Minibinder mutations against a LuxR family regulator from Aliiroseovarius

The binder covers a largely hydrophobic surface on a LuxR family transcriptional regulator from Aliiroseovarius. Helical residues with aliphatic and aromatic side chains form much of this surface, and nearby loops add further nonpolar groups and several positive charges. All structures and changes in binding described here come from computation, not from measurement.

Target sequence: MQIDERALSPDPEIRKRDHLISVAFDEIRPEIEDLAPSGFSLLVNVSLRGYEHFECTYPISWQQEYEAKRYFVLDPILLWALFKTGDYRWSGVPIPDFRRFMRKAAEHGLKYGACFCRSSGHHHSLISVSRADREYTEMEMLRISEIATELFMKLSRGDLFTNAELQVLQCLAHDLNVKESAAKIGVSESAVKERLSTCRKKLGCRTNYHLVALAMKKNLIS

Starting binder sequence: MSEDARFLLQFLIAYNREHPDPELAEIIAEAERRYGDSDDDEEAFAGLVDLLERYKERQRRRQ

Computed backbone of the complex, before any changes:
């Protein structure tokens, strides 16, 4: 298990979402590992205050130095990704290496890299990949770009809930009860309850009140 | 100003040169006024984070 700032969250809903992200990433992990011989990092919905999900396979020597010196606040690639979406090689980031961060990373085999950053609701999400031997080729950049786009679209609010599920969530968000929602949508109350039960399981919520609140907070409904 | 807060401010200055934004320039100036002489590292960094998060929220609303 990797050590990070968000490890061991006590909130069951956060742990369940964290697990779902990991499962989705597992589908593409072998290809990312193949394309990242010095390791990768995955950050979902990241800000200066934290993240929803973090995974990192950089060399343990680098991870230990990174943690010991609190490099999270000194990492120019991460800081840049908080402001700019897109695909960019680390060398393409026009920020001076003020504290020799990138030079120190290179000593641990993170000499070349690329970041693939996407907008994710109110925050950004990114995959960063590393290699010691050369810059990433345009073909590699395009392939990882496709992978990153597909992953983060899958993790977006639209792929989490079906259209039928979104219809019910919207009704509840507009102060309709189950009976009123069923009438508005044109389905049975039993169908509405079943869809809500499925939504609760997907977000790890125990009540419909919490489900709607969390769905709105995560910008999955309006 | 703490070392971490100073670095973040240095990053913002460099970023603003690449992507000029008057609102970000105001945030940088406000951070210098509020925390430039601060001896409390946690306060300065947390304060700068708060200013930045407000700025990013305003930018999001304009999109």
């Amino acid at each position: 298990m990797q050590i990070d700032e968000r490890a061991l969250s006590p909130d069951p809903e956060i742990r369940k979402r964290d697990h779902l992200i990991s499962v989705a990433f597992d589908e593409i992990r072998p290809e990312i590992e193949d394309l990242a011989p010095s390791g990768f990092s995955l950050l979902v919905n990241v800000s200066l205050r934290g993240y929803e999900h973090f995974e990192c396979t950089y060399p343990i020597s680098w991870q230990q130095e990174y943690e010991a010196k609190r490099y999270f606040v000194l990492d120019p690639i991460l800081l840049w990704a908080l402001f700019k979406t897109g695909d960019y090689r680390w060398s393409g980031v026009p920020i001076p290496d003020f504290r020799r961060f990138m030079r120190k990373a290179a000593e641990h085999g993170l000499k070349y890299g690329a970041c693939f950053c996407r907008s994710s609701g109110h925050h950004h999400s990114l995959i960063s990949v590393s290699r010691a031997d050369r810059e990433y080729t345009e073909m590699e950049m395009l392939r990882i770009s496709e992978i990153a786009t597909e992953l983060f679209m899958k993790l977006s609010r639209g792929d989490l809930f079906t259209n039928a599920e979104l219809q019910v969530l919207q009704c509840l968000a507009h102060d309709l009860n189950v009976k009123e929602s069923a009438a508005k949508i044109g389905v049975s109350e039993s169908a509405v309850k079943e869809r809500l039960s499925t939504c609760r399981k997907k977000l790890g919520c125990r009540t419909n009140y919490h489900l709607v609140a969390l769905a709105m907070k995560k910008n999955l409904i309006s | 100003m703490s070392e971490d807060a100073r670095f973040l401010l240095q990053f913002l200055i460099a970023y603003n040169r690449e992507h000029p934004d008057p609102e970000l320039a105001e945030i940088i100036a406000e951070a210098e006024r509020r925390y430039g002489d601060s001896d409390d590292d946690e306060e300065a960094f947390a304060g700068l984070v708060d200013l930045l998060e407000r700025y990013k929220e305003r930018q999001r609303r304009r999109q």

The 63-residue binder meets the target mainly through helices 1 and 3. On helix 1, Phe7, Phe11 and Tyr15 lie along the target stretch from Val73 to Lys84, and the phenylalanines also reach the target loop bearing Ile95, Phe98 and Arg99. Helix 3 faces target Leu48, Arg49, Phe83 and His122. Each step makes two mutations in the best binder so far, called the parent, and is compared with it.

Step 1. Val49 to Ile with Lys56 to Leu comes out behind in the prediction. In the parent's helix 3, Val49 rests against target Leu48 and Arg49, and Lys56 hydrogen-bonds to the backbone of target Leu82. A leucine side chain cannot make that bond, but the variant has no reliable placement on the target, so the cause is uncertain.

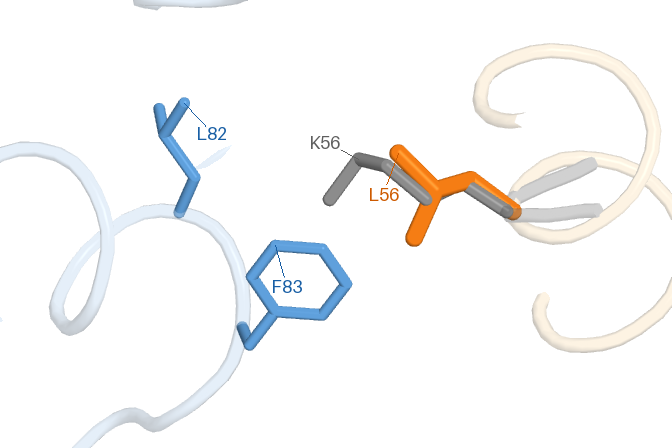
Lys56 to Leu, overlaid on the parent's pose, with the old side chain in gray, the new one in orange and target Leu82 and Phe83 in blue. In every panel, a dashed line is a polar contact in that particular model; a bond that most other predictions lack is treated as absent in the text.

Step 2. Ala46 to Asp with Val49 to Ile is predicted to be tolerated, finishing about level with the parent. The binder sits differently: position 46, previously without a consistent partner, forms a salt bridge with target Arg99, and position 49 leaves target Leu48 and Arg49 for Val73 and Leu74. These pairings are chemically sensible but bring no net gain, and the starting design remains the parent.

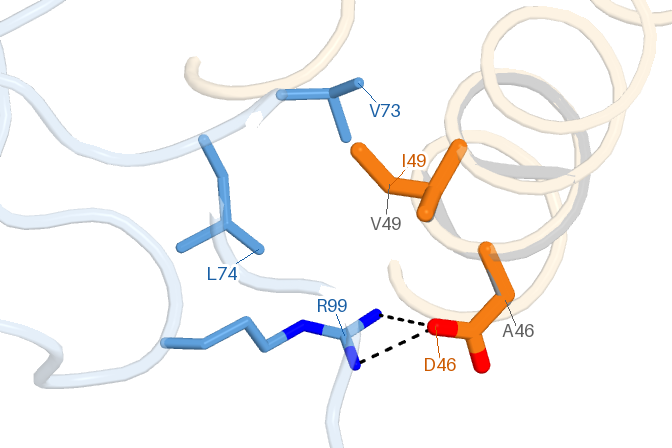
Val49 to Ile and Ala46 to Asp near target Val73, Leu74 and Arg99, with the parent overlaid on the new pose.

Step 3. Changing both Phe7 and Gln10 to Asp is predicted to be damaging. In the parent, Phe7 nestles among target Val73, Leu74, Leu79, Phe98 and Arg99, while Gln10 leans on target Phe98. The variant finds no convincing pose, plausibly because short, charged side chains cover this mostly nonpolar patch poorly and are costly to remove from water.

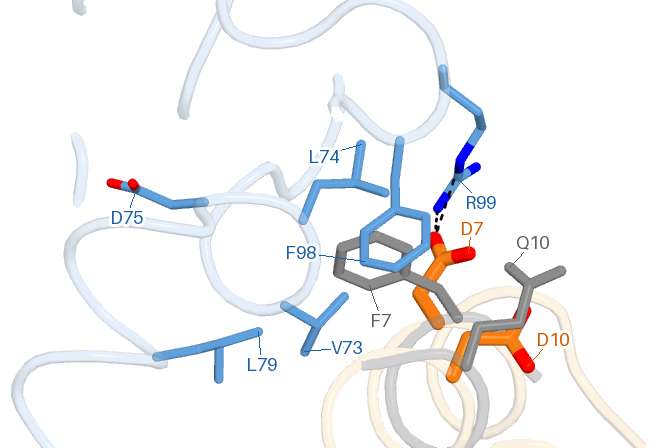
Phe7 to Asp and Gln10 to Asp, with target Val73, Leu74, Asp75, Leu79, Phe98 and Arg99.

Step 4. Val49 to Ile with Leu52 to Val comes out far ahead in the prediction and becomes the parent. Both helix 3 positions keep their partners: target Leu48 and Arg49 for position 49, target Leu48 and Phe83 for position 52. Binder Glu53 gains contact with target Leu48, while binder Lys56 loses its hydrogen bond. Adding a carbon at one position and removing one a turn away may seat the helix better, though neither mutation can be credited alone.

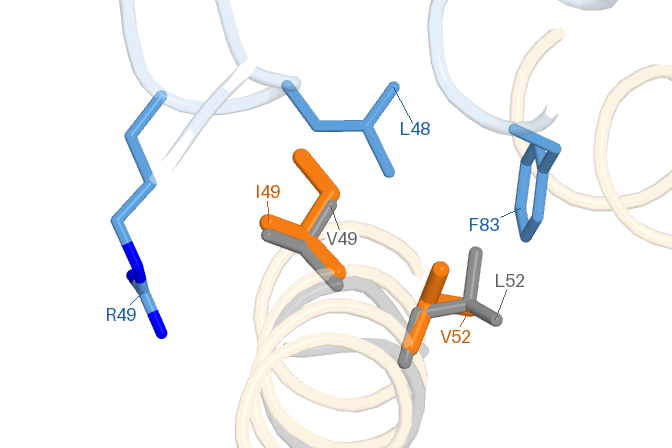
Val49 to Ile and Leu52 to Val, with target Leu48, Arg49 and Phe83.

Step 5. Gln10 to Met together with Phe11 to Ile is predicted to be very damaging. The parent's Gln10 touches target Phe98, and its Phe11 fits among target Leu79, Trp80, Phe83 and Ile95. Isoleucine is hydrophobic but lacks the ring's reach and flat face. That may be why the variant cannot be placed reliably, although the methionine could contribute.

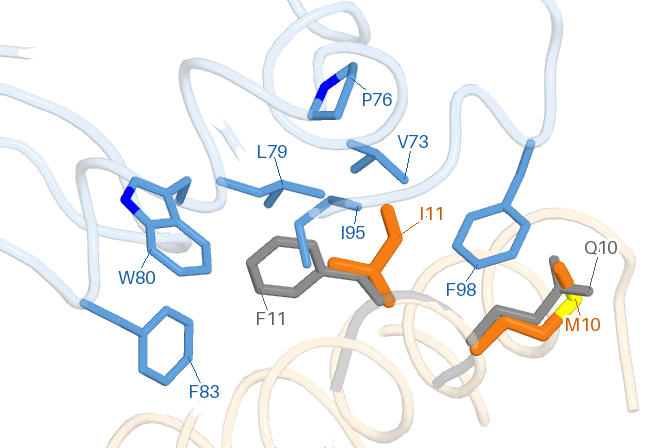
Phe11 to Ile and Gln10 to Met, overlaid on the parent's pose near target Leu79, Trp80, Phe83, Ile95 and Phe98.

Step 6. With Glu53 to Trp and Tyr55 to Trp, the design falls far behind in the prediction. In the current parent, Glu53 lies against target Leu48 and hydrogen-bonds to its backbone, while Tyr55 meets target Phe83. No clear binding mode emerges for the variant. Two bulky rings may crowd helix 3, and the glutamate's bond may be missed.

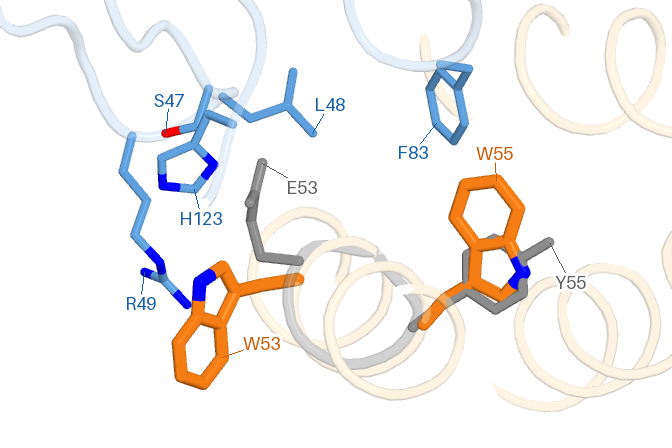
Glu53 to Trp and Tyr55 to Trp, overlaid on the parent's pose near target Leu48, Arg49 and Phe83.

Step 7. Asp4 to Glu with Ala14 to Tyr is predicted to be strongly damaging. Position 4 on helix 1 keeps its salt bridge to target Arg70 and its contact with target Val73. The new tyrosine presses on target Ile95, Pro96 and Phe98, which alanine only grazes. Binder Gln10 and Lys56 also gain hydrogen bonds, to target Arg99 and the Leu82 backbone respectively. These contacts do not explain the loss.

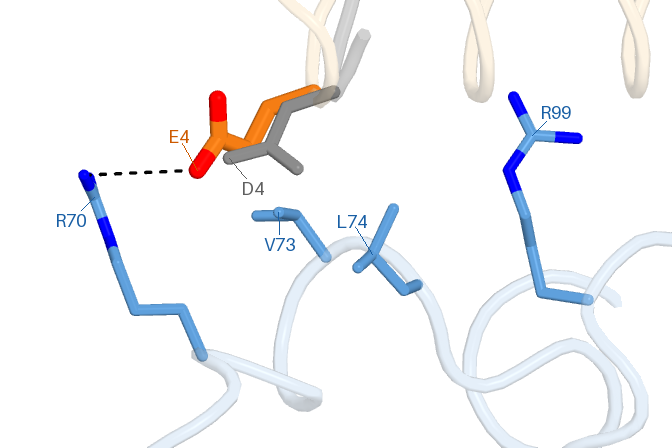
Asp4 to Glu, with target Arg70, Val73, Leu74 and Arg99.

Step 8. His19 to Asn with Asp39 to Pro is predicted to be advantageous, and both mutations pass into the new parent. In the loop after helix 1, histidine merely rests against target Lys84, whereas asparagine hydrogen-bonds to it, a natural role for an amide. Position 39, in another loop, has no lasting target contact before or after, though proline might stiffen the binder. Either mutation could supply the gain.

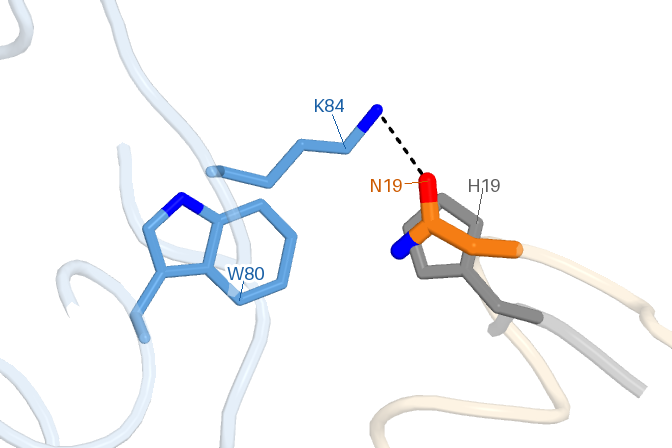
His19 to Asn, with target Trp80 and Lys84.

Step 9. Asn19 to Ile and Glu53 to Leu put the design far behind in the prediction. The parent's side chains hydrogen-bond to target Lys84 and the Leu48 backbone respectively, and neither hydrocarbon replacement can do so. The variant's placement is uncertain, but the result suggests that at least one of these positions benefits from a polar group.

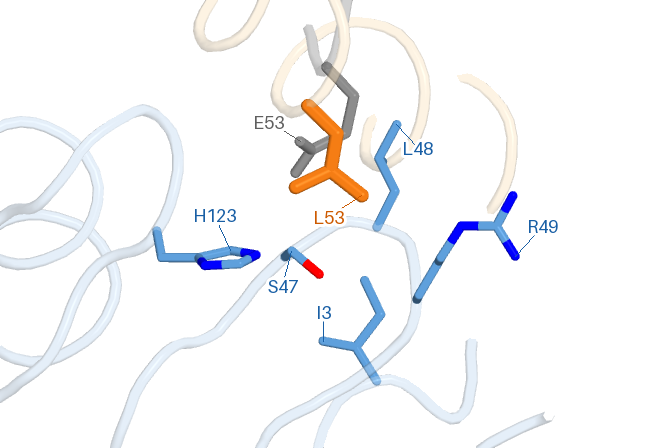
Glu53 to Leu, with target Ile3, Ser47, Leu48, Arg49 and His123.

Step 10. Pairing Glu53 to Leu with Tyr55 to Gln is predicted to be very damaging. The binder shifts to another pose, where Leu53 touches target Val46 and Leu48 without the former backbone hydrogen bond. Position 55 gives up target Phe83 and finds no regular partner. The new nonpolar contact apparently cannot make up for what is lost.

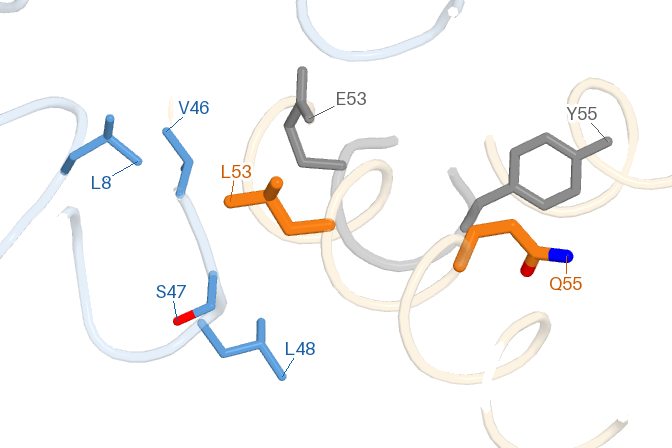
Glu53 to Leu and Tyr55 to Gln near target Val46, Ser47 and Leu48, with the parent overlaid on the new pose.

Step 11. Gln10 to Leu with Lys56 to Asn comes out far behind in the prediction. The parent lays Gln10 against target Phe98 and Lys56 against target Phe83. Long, flexible side chains can cover a ring while leaving their polar tips in water, which the shorter replacements may not manage. Without a dependable pose for the variant, this remains a guess.

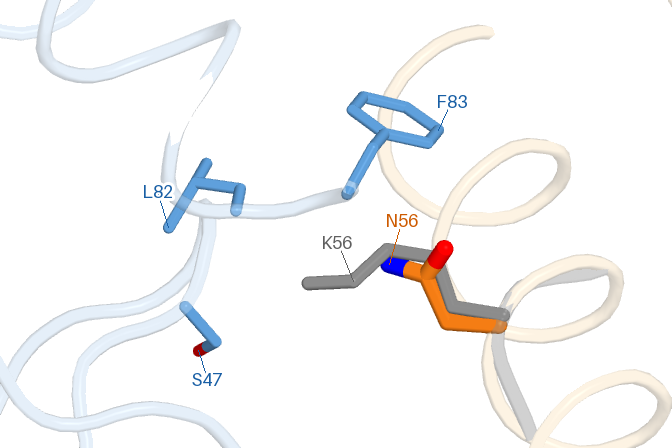
Lys56 to Asn, overlaid on the parent's pose near target Ser47, Leu82 and Phe83.

Step 12. For Gln10 to Phe with Tyr55 to Ile, the predicted damage is large. The parent's residues contact target Phe98 and Phe83 respectively, and the variant settles into no well-defined pose. A ring at position 10 might seem a good match for target Phe98, but it may not fit, or the loss of the binder's Tyr55 ring may outweigh any benefit.

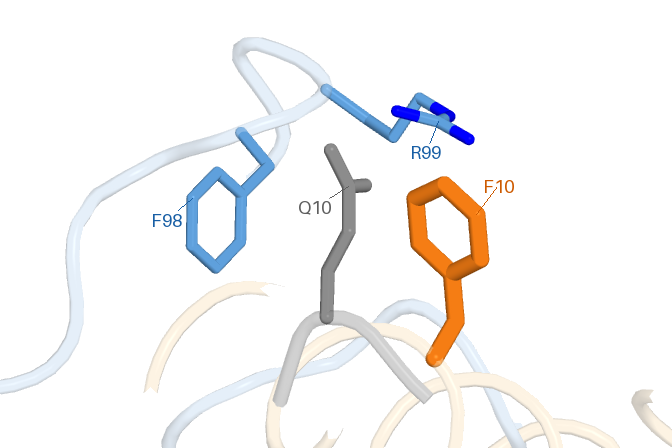
Gln10 to Phe, overlaid on the parent's pose near target Phe98 and Arg99.

Step 13. Glu18 to Asp with Asn19 to Ala ends up behind in the prediction. The shorter acid at the end of helix 1 still reaches target Pro94, but alanine drops the hydrogen bond to target Lys84. Further away, binder Phe7 loses target Phe98 and binder Arg60 loses target His122. These losses seem to outweigh new contacts from binder Ala14 and Lys56 to target Ile95 and Leu82.

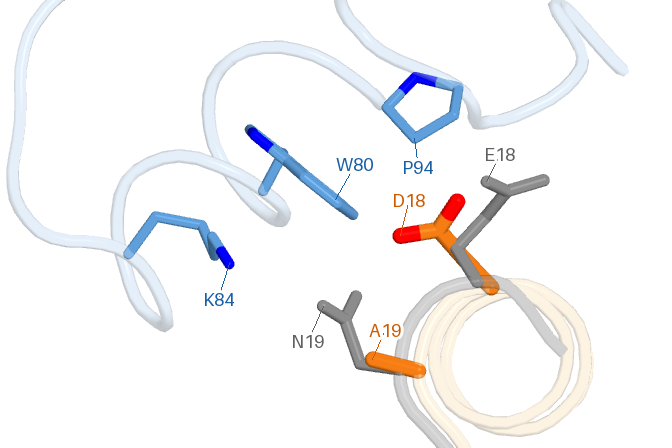
Glu18 to Asp and Asn19 to Ala, with target Trp80, Lys84 and Pro94.

Step 14. Mutating both Phe7 and Phe11 to Leu is predicted to be severely damaging. Position 7 lets go of target Val73 and Leu79. Position 11 keeps target Leu79 but exchanges target Trp80, Phe83 and Ile95 for Leu74, Pro76 and Phe98. Binder Arg60 also loses its hydrogen bond to target His122. Hydrophobicity alone appears insufficient, and ring size or shape probably matters at one or both positions.

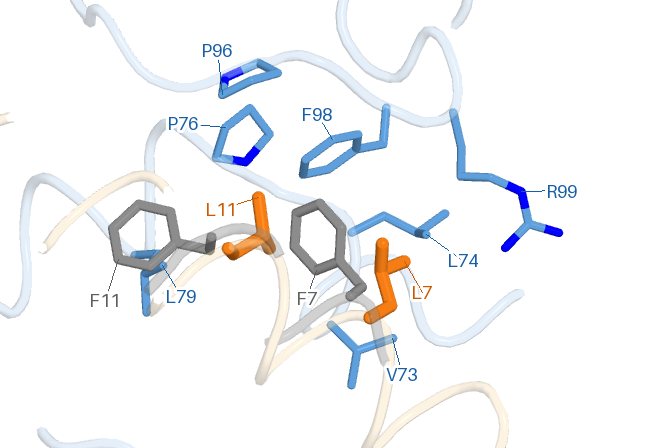
Phe7 to Leu and Phe11 to Leu, with target Val73, Leu74, Pro76, Leu79, Phe98 and Arg99.

Step 15. Glu3 to Gln and Ile49 to Ala leave the design far behind in the prediction. Position 3, early in helix 1, loses its faint contact with target Arg99. The pose changes, and alanine sits by target Val73, whereas isoleucine covers target Leu48 and Arg49. A methyl group may be too small to hold helix 3 there, though the lost negative charge could also matter.

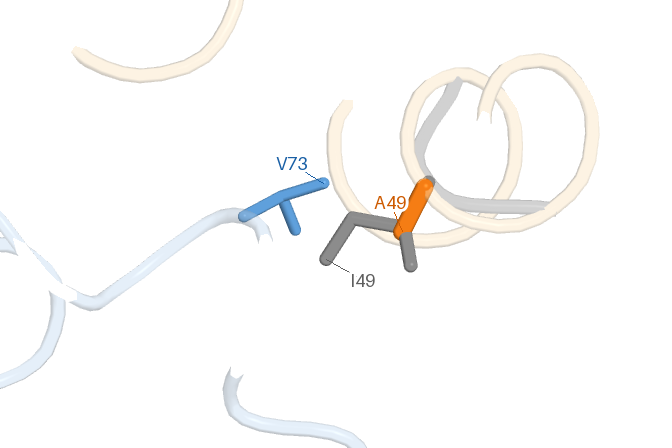
Ile49 to Ala near target Val73, with the parent overlaid on the new pose.

Step 16. Phe7 to His with Leu12 to Ala is predicted to be highly damaging. Histidine brings a smaller, more polar ring to the position facing target Val73, Leu74 and Leu79, and alanine removes most of the helix 1 side chain that rests on target Phe83. The variant has no trustworthy pose, and reduced hydrophobic coverage is a likely reason.

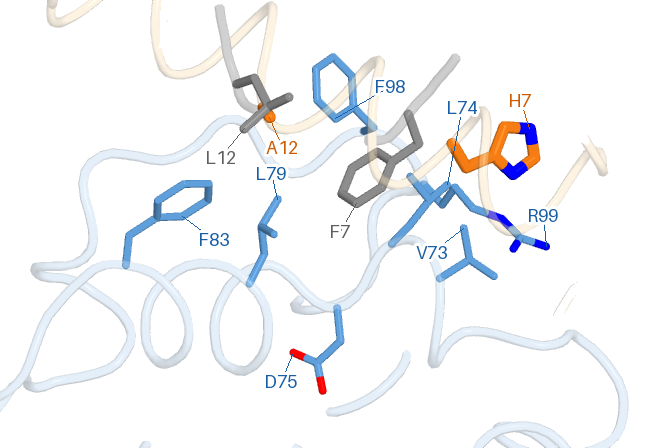
Phe7 to His and Leu12 to Ala, with target Val73, Leu74, Leu79, Phe83 and Phe98.

Step 17. The combination of Leu12 to Phe and Asp50 to Phe comes out far behind in the prediction. In the parent, Leu12 touches target Phe83, and Asp50 on helix 3 forms a salt bridge with target Arg49. Phenylalanine cannot supply that charge pairing, and the extra bulk may interfere at either site. How the variant would sit is unresolved.

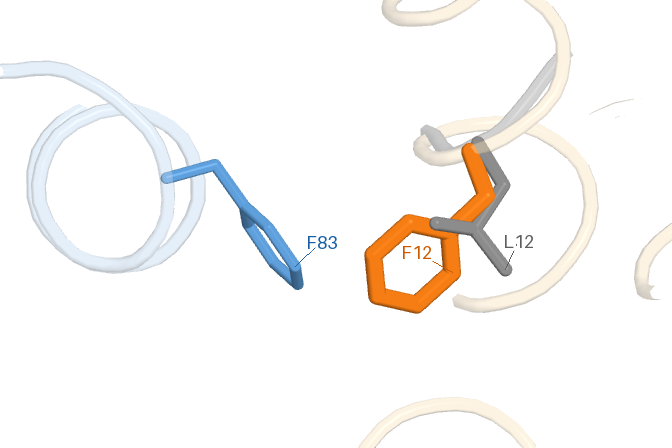
Leu12 to Phe, with target Phe83.

Step 18. Leu12 to Phe with Arg62 to Ser is predicted to be damaging. Position 62, at the end of helix 3, has no persistent target contact either way. The new ring still meets target Phe83, but binder Phe11 and Tyr55 no longer do, which suggests crowding. Binder Ala14 and Lys56 gain contacts with target Ile95 and Leu82. The loss is milder than in step 17, hinting that replacing binder Asp50 adds to the harm there.

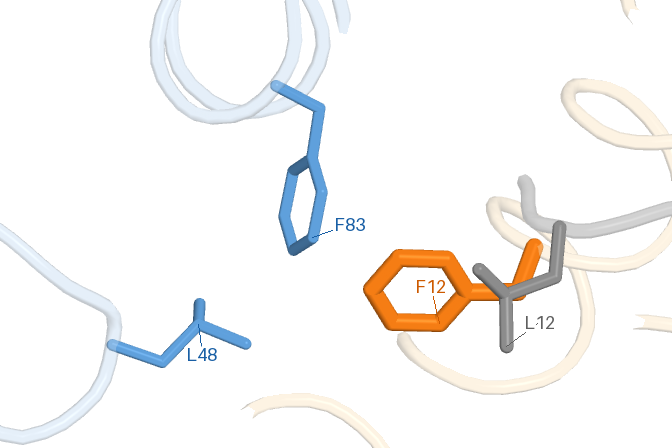
Leu12 to Phe, with target Leu48 and Phe83.

The best design overall is the one from step 8, carrying Val49 to Ile, Leu52 to Val, His19 to Asn and Asp39 to Pro. It comes out far ahead of the starting design in the prediction, and its interface is modelled with confidence.

Final binder sequence: MSEDARFLLQFLIAYNRENPDPELAEIIAEAERRYGDSPDDEEAFAGLIDLVERYKERQRRRQ

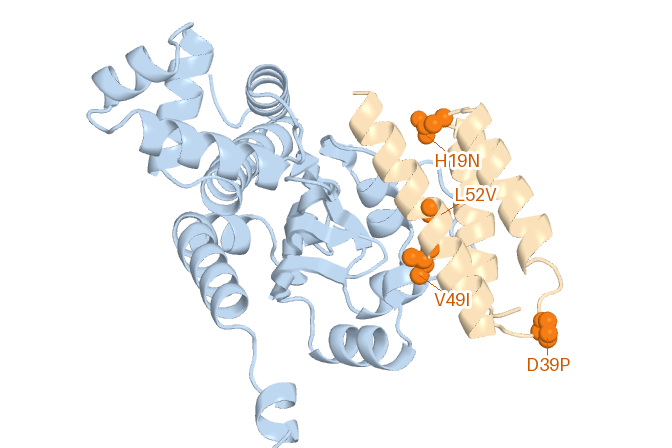
The whole final complex, with the target in pale blue, the binder in pale orange and the side chains that differ from the start as orange spheres.

Against this target, the predictions favor an aromatic face on helix 1. Binder Phe7 covers the patch around target Val73, Leu74, Leu79 and Phe98, while binder Phe11 and the unvaried Tyr15 cover target Trp80 and Phe83. Leucine appears to be a suitable size at position 12. On helix 3, the favored pair is Ile49 and Val52, branched hydrophobic side chains that both lie against target Leu48, with binder Tyr55 and Lys56 against target Phe83.

Around this core, the predictions favor polar side chains with specific partners: binder Asn19 for target Lys84 (introduced together with binder Pro39), binder Asp50 for target Arg49, binder Glu53 for the target's Leu48 backbone and binder Arg60 for target His122. They disfavor smaller or polar replacements at positions 7 and 11, hydrophobic ones at 10, 19, 50 and 53, alanine at 49, and giving up tyrosine at 55. Because mutations come in pairs, each preference is an inference, and added contacts alone do not ensure better predicted binding.